# Nanobody variants against ribonuclease H

Target, ribonuclease H: MSDTEASKQVIIYTDGACSKNPGPGGWAAVLKYGEHIKEVSGGEPHTTNQRMEIMAVIGALRVLKQPCDVVVYSDSAYVINCFQQKWYVNWQRNGWRNSKGETVQNRDLWEELLSVMAPHKVQWKKVKGHAGVAWNERCDELARAAIPR

Starting nanobody, numbered sequentially along its chain: EVQLVESGGGLVQAGGSLRLFCAASGFTVSSNEVAWLRQAPGKRREWVADIFSNGATDYADSVKDRFTISRDNAKNTVSLQMNSLKPEDTAIYFCARTIRELVFAADTVREDEYYWGQGTQVTVSS

This is the structural model for those sequences.
Amino acid sequence: MSDTEASKQVIIYTDGACSKNPGPGGWAAVLKYGEHIKEVSGGEPHTTNQRMEIMAVIGALRVLKQPCDVVVYSDSAYVINCFQQKWYVNWQRNGWRNSKGETVQNRDLWEELLSVMAPHKVQWKKVKGHAGVAWNERCDELARAAIPR
Amino acid sequence: EVQLVESGGGLVQAGGSLRLFCAASGFTVSSNEVAWLRQAPGKRREWVADIFSNGATDYADSVKDRFTISRDNAKNTVSLQMNSLKPEDTAIYFCARTIRELVFAADTVREDEYYWGQGTQVTVSS
């Protein structure tokens, strides 16, 4: 057994919420690294659920001070499918165009997410288990609290 | 053998500035995360600022844009420049080194995960 056993994973739970869609929205994330916890959140007065779901991951990754092995838990099919089905690969190759030839929605945030992910090794997982549900509920609480009045 | 000695505390008028210093021995500040934390009367210790081994810094929202953490690797010191001081900044300020480096500035303060200095009092009068 190595004394320099590899760095622990950073576990990240994320959520986004809007009071209207489109309309005021908030995002939040909880980062866990061993016993250490960080909560981050933010809000926007005019946005969408999908944008807040992406922003939650961006906001979480920005607090990391070094390259990390990261697991992101999300209940957002929109975010999870982008990476599991590799939508971004085709978008990067075709100039960010959908099947109708139009610019992919939320391209600005997708490009930012890819940029902040680059130094890290990121895995995408659906929220599961009692503990995972509790942390995701905490993210929902923080995200809703961050929605501007 | 790890020691941290804070200095530079004192009494200052609201709106004023102070610079705190932390002299480290038994480790190098360039290879370790060093933090400033504070404890106001009747409150738990709270995190103020971090400087990581790679030079990255982070700040609590309450001090962001007013405080600056920096280090002098040649002198093995960390400092905290505190500007635009408010009465709510009154506290004992501690320099601390984490037992192992964190990948982000944690919100939870676990006192058993730090080597602590003795603290220096900062008092901001209105």

All structures and binding outcomes here were predicted computationally, and none was measured.

## 1. F104->P

The F104->P edit was predicted to leave the binder far less able to bind the target. In the starting design, this CDR3 phenylalanine lay against target L31, K32, Y33, H36, I37, K38 and V63. The variant could not be placed reliably, but proline probably filled too little of that site.

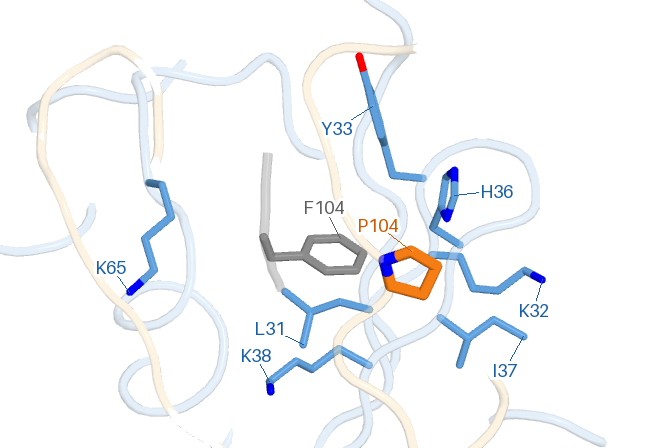
F104->P laid onto the earlier pose near target L31, Y33, H36 and K38, with the old side chain gray, the new one orange and target residues blue. Each close-up shows one of several predicted models, with close polar atoms joined by dashes; only those that persist from model to model count as bonds in the text.

## 2. L102->P

With L102->P, predicted engagement was impaired relative to the start. The CDR3 leucine had rested on target H36, and the variant had no dependable pose. Proline may have removed that packing or bent the loop unfavorably.

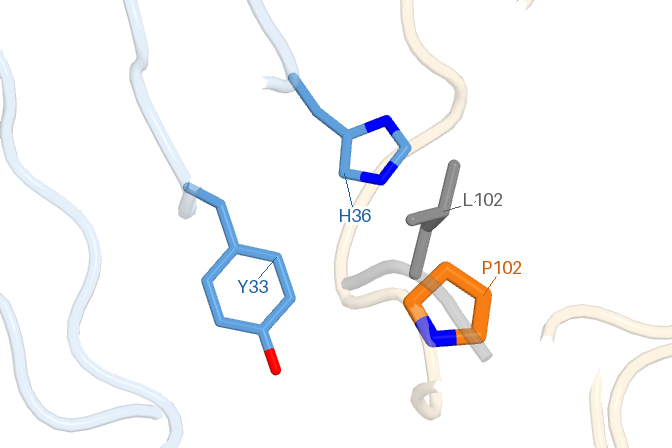
L102->P beside target Y33 and H36.

## 3. T108->Q

The modelled interface for T108->Q was worse than that of the starting design. This CDR3 threonine had only grazed target I37, and the variant's placement was uncertain, so the contacts did not explain the loss.

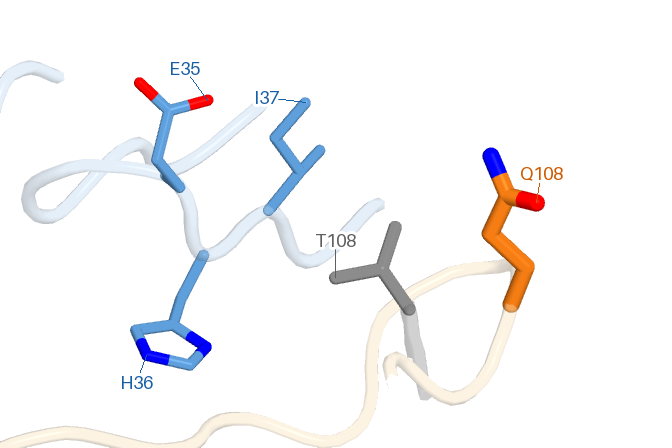
T108->Q laid onto the earlier pose, with target E35, H36 and I37.

## 4. F52->A

The F52->A variant was expected to bind less strongly than the start. In CDR2, F52 had packed against target K65. No trustworthy pose emerged with alanine, whose methyl group probably offered too little surface to the lysine's hydrocarbon stem.

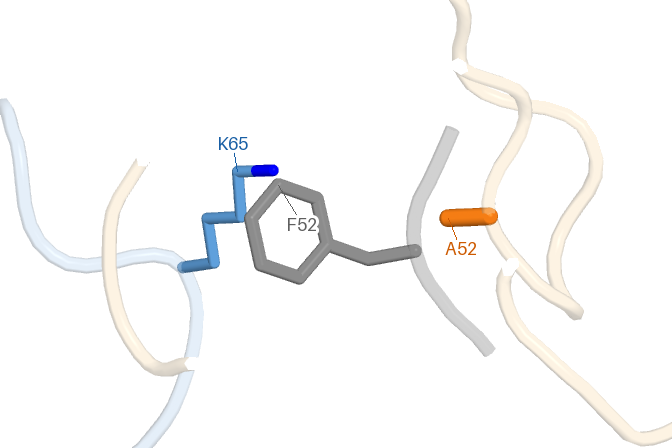
F52->A beside target K65.

## 5. D58->L

Where D58->L was made, computed affinity slipped. The CDR2 aspartate had both packed against target K65 and formed a salt bridge with it. The variant's binding mode was unresolved, but leucine cannot pair with a charge, which plausibly accounted for the decline.

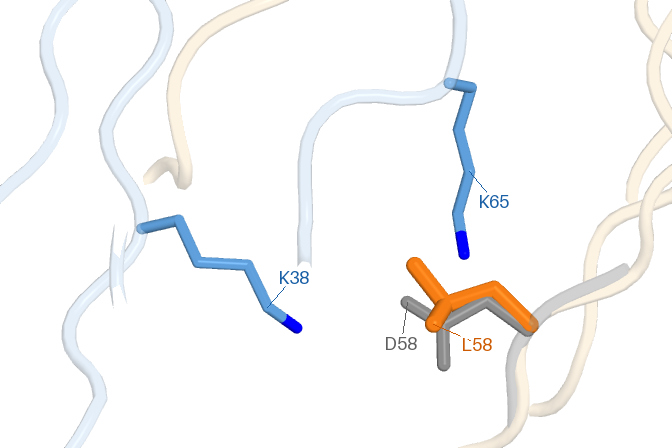
D58->L superimposed on the earlier pose, with target K38 and K65.

## 6. F52->W

Bearing F52->W, the binder was predicted to bind far less strongly than the start. No reliable pose showed whether tryptophan could keep the phenylalanine's contact with target K65. Since alanine had also lost ground, the position seemed to need a particular size and shape.

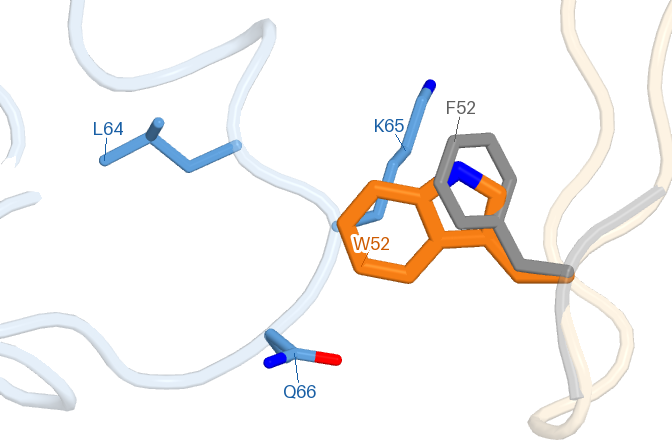
F52->W laid onto the earlier pose, with target L64, K65 and Q66.

## 7. F52->L

The F52->L edit left the binder less able to bind in the predictions. Leucine kept a hydrophobic side chain at the position that had met target K65, yet gave no convincing pose. Together, the three replacements suggested that a flat ring of moderate size suited the lysine best.

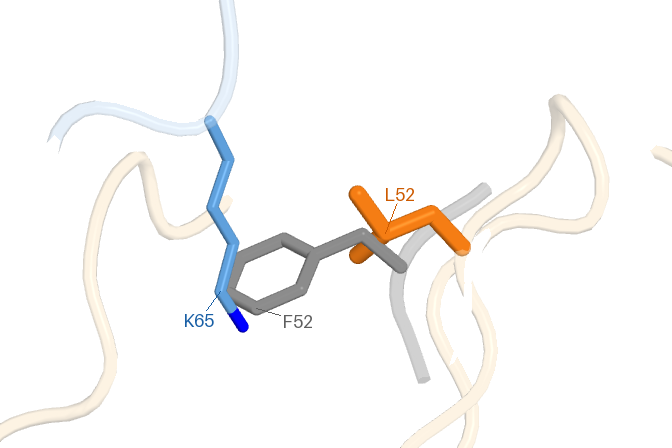
F52->L beside target K65.

## 8. F104->L

When the binder took on F104->L, its modelled engagement was severely impaired. The complex could not be modelled with confidence. Although hydrophobic, leucine probably lacked the reach and flat face with which phenylalanine had spanned the target's strand residues and helical V63.

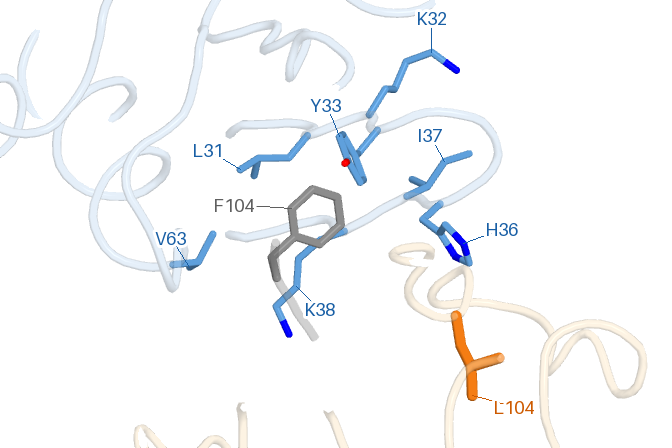
F104->L superimposed on the earlier pose, with target L31, Y33, H36, K38 and V63.

## 9. F104->Y

The predicted interface for F104->Y was far worse than that of the start. Tyrosine added only a hydroxyl, but no credible pose remained. The site around target L31 and V63 may have had neither room nor a hydrogen-bond partner for it. Alongside proline and leucine, this pointed to a close fit for phenylalanine.

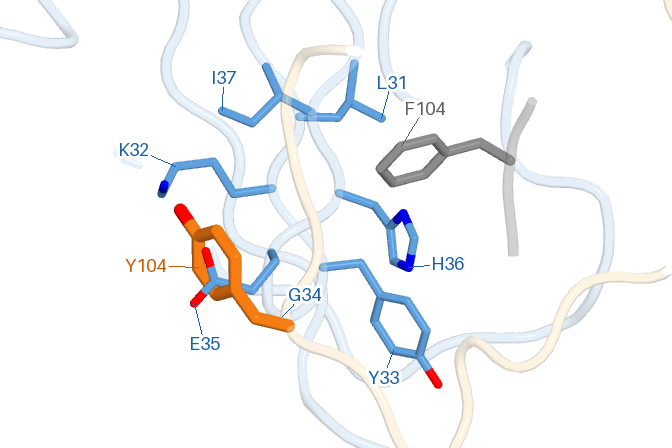
F104->Y laid onto the earlier pose, with target L31, K32, Y33, H36 and I37.

## 10. V103->W

The V103->W variant was computed to bind less strongly than the start, which remained the best design so far. In CDR3, V103 had touched target Y33, Q66 and C68 and shared a backbone-to-backbone hydrogen bond with K65. The variant's pose was uncertain, and tryptophan was probably too bulky for this spot.

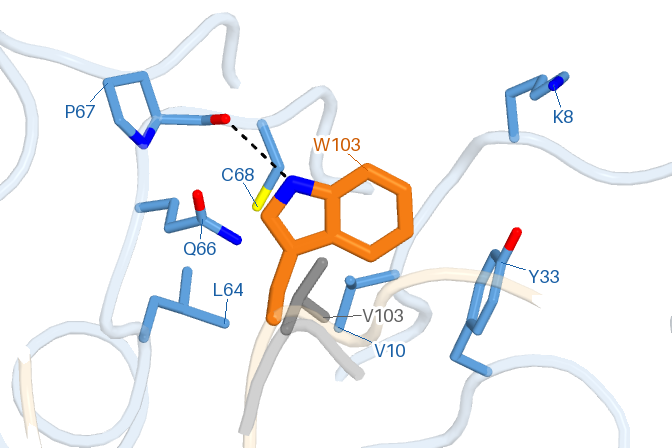
V103->W among target V10, Y33, L64, Q66 and C68.

## 11. V103->P

Where V103->P was made, predicted affinity climbed sharply. Proline kept the packing against target Y33 and the backbone hydrogen bond with K65, while trading contacts with Q66 and C68 for one with V10. Its compact ring may have fitted this nonpolar spot and held the loop in a binding shape next to the binder's F104. The edit was carried forward, and this became the best design so far.

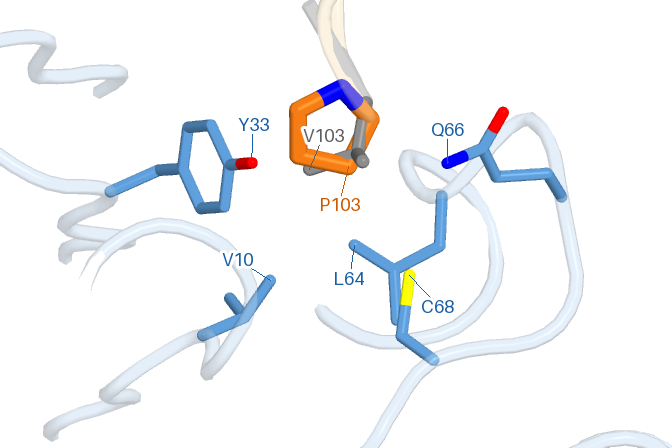
V103->P among target V10, Y33, L64, Q66 and C68.

## 12. F52->L with P103 in place

Bearing F52->L, the binder was expected to bind less strongly than the best design so far. Leucine still packed against target K65, but the lysine changed partners. It gained salt bridges to binder E33 and D50, while losing its packing with binder A56 and D58 and its backbone hydrogen bond with N54. Binder D107 also came close to the like-charged target E39. The new salt bridges apparently did not make up for these changes, and F52 was retained.

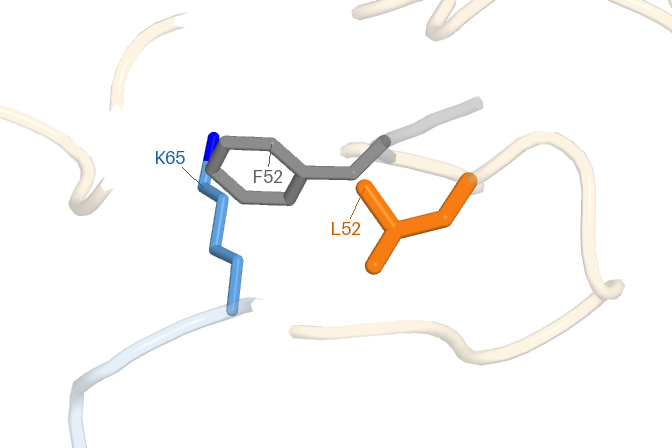
F52->L in the P103 design, beside target K65.

## 13. A56->W

The A56->W edit was predicted to leave the binder much less able to bind. In the best design so far, this CDR2 alanine sat against target K65. Tryptophan gave no reliable pose, perhaps because it crowded the residues gathered around the lysine.

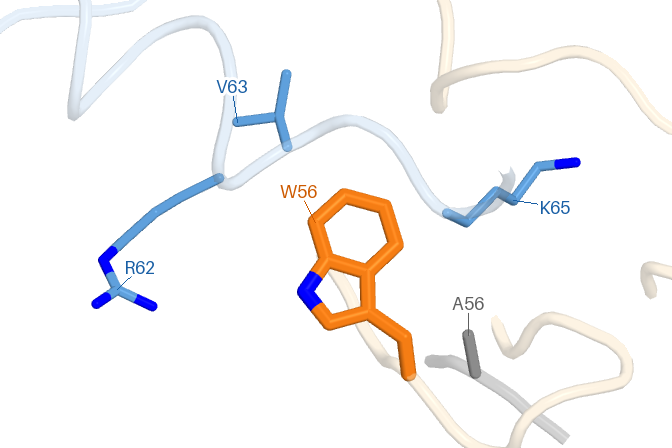
A56->W near target R62, V63 and K65.

## 14. N54->R

With N54->R, computed engagement was greatly impaired. The CDR2 asparagine had hydrogen-bonded to the backbone of target K65, whereas arginine found no lasting target contact. Binder D107 again approached target E39. Losing the hydrogen bond probably mattered, and a long, positive side chain was an unlikely substitute beside a lysine.

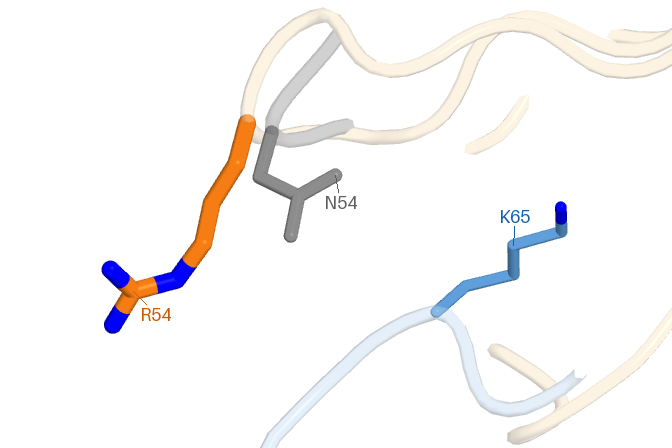
N54->R beside target K65.

## 15. E101->L

The modelled interface for E101->L was far worse than that of the best design so far. The CDR3 glutamate had only brushed target Q66, and leucine packed against it. Elsewhere, however, target K65 formed salt bridges with binder E33 and D50, losing the N54 hydrogen bond and its packing with A56 and D58. As in design 12, this rearrangement accompanied a loss, suggesting that the local gain came at the expense of the CDR2 contacts.

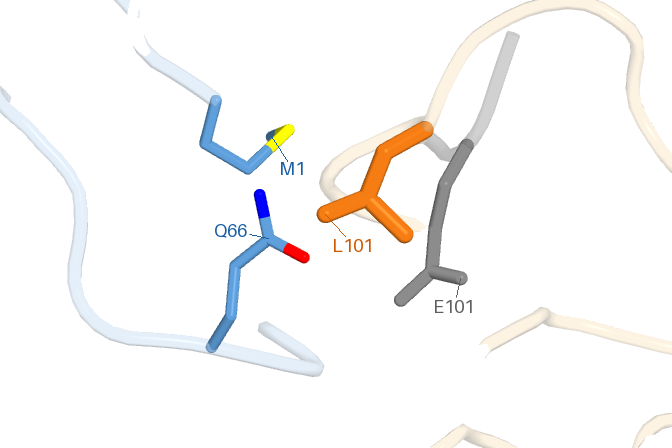
E101->L near target M1 and Q66.

## 16. E113->D

In the predictions, the E113->D variant bound less strongly than the best design so far. At this CDR3 position, both acids packed against target H36. Aspartate's shorter reach may have mattered, but the contacts did not explain the difference.

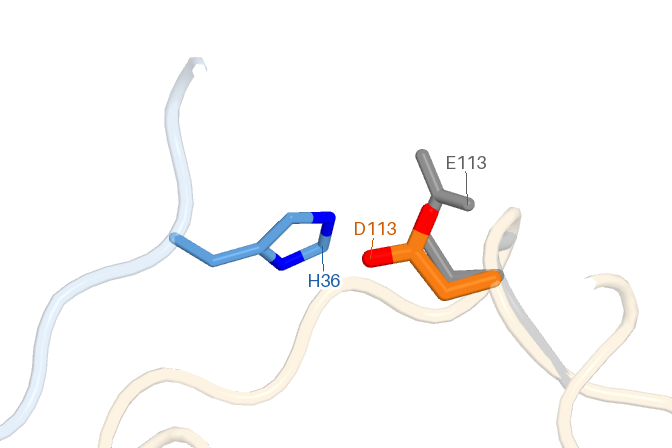
E113->D beside target H36.

## 17. N54->D

Where N54->D was made, expected affinity fell steeply. The variant could not be placed with confidence. Aspartate matches asparagine in size but lacks its hydrogen-bond donor. Taken with the arginine result, this suggested that the backbone of target K65 was best met by a short, neutral amide.

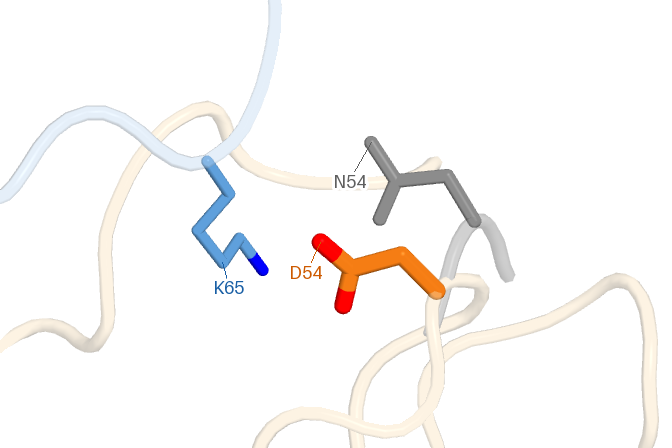
N54->D beside target K65.

## 18. T98->R

Bearing T98->R, the binder was predicted to bind more strongly than the best design so far, and the edit was kept. The CDR3 threonine had made no consistent target contact, and arginine only skimmed target H36. Binder P103 gained packing against target Q66, so the benefit may have come indirectly, through the shape of the loop.

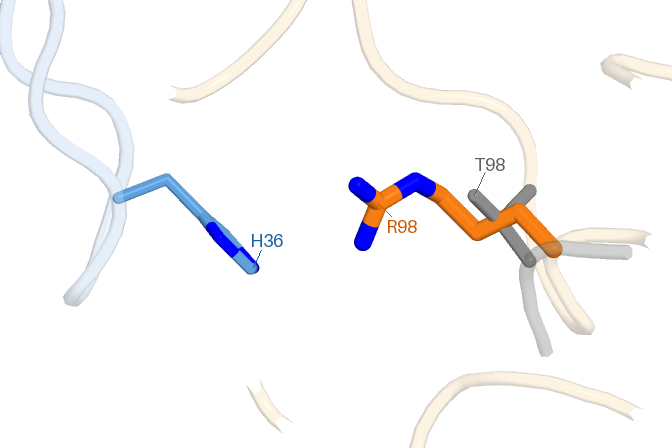
T98->R near target H36.

## The best design and what the target favors

The best design overall combined V103->P and T98->R: EVQLVESGGGLVQAGGSLRLFCAASGFTVSSNEVAWLRQAPGKRREWVADIFSNGATDYADSVKDRFTISRDNAKNTVSLQMNSLKPEDTAIYFCARRIRELPFAADTVREDEYYWGQGTQVTVSS

It was predicted to bind far better than the start, with moderate confidence in the modelled interface.

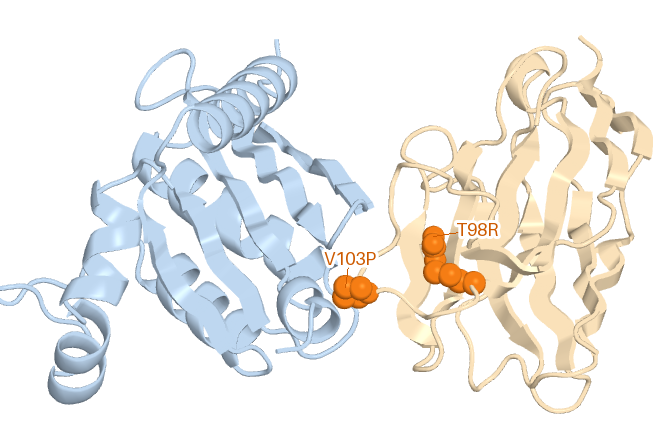
The whole final complex, with the target pale blue, the binder pale orange and the side chains from V103->P and T98->R as orange spheres.

The predictions favored a CDR3 that fitted closely against the target's strands around Y33, H36 and K38. Binder position 104 needed phenylalanine, since proline, leucine and tyrosine were all very costly. Position 103 did best with a compact proline, while 102 preferred leucine to proline. Arginine was favored over threonine at 98, threonine over glutamine at 108, and glutamate over aspartate at 113, where it hydrogen-bonded to target H36 in the final model. Binder D107 formed a salt bridge with target K38 and hydrogen bonds to the backbones of I37 and E39, although no edit tested its importance.

They also favored a CDR2 arranged around target K65, with a phenyl ring at 52, a neutral amide at 54, a small side chain at 56 and an acid at 58. They argued against tryptophan at 52, 56 or 103, either charge at 54, and leucine at 58 or 101. Both designs that shifted target K65 toward binder E33 and D50 fared worse despite their new salt bridges, so the predictions favored keeping the lysine with its CDR2 partners.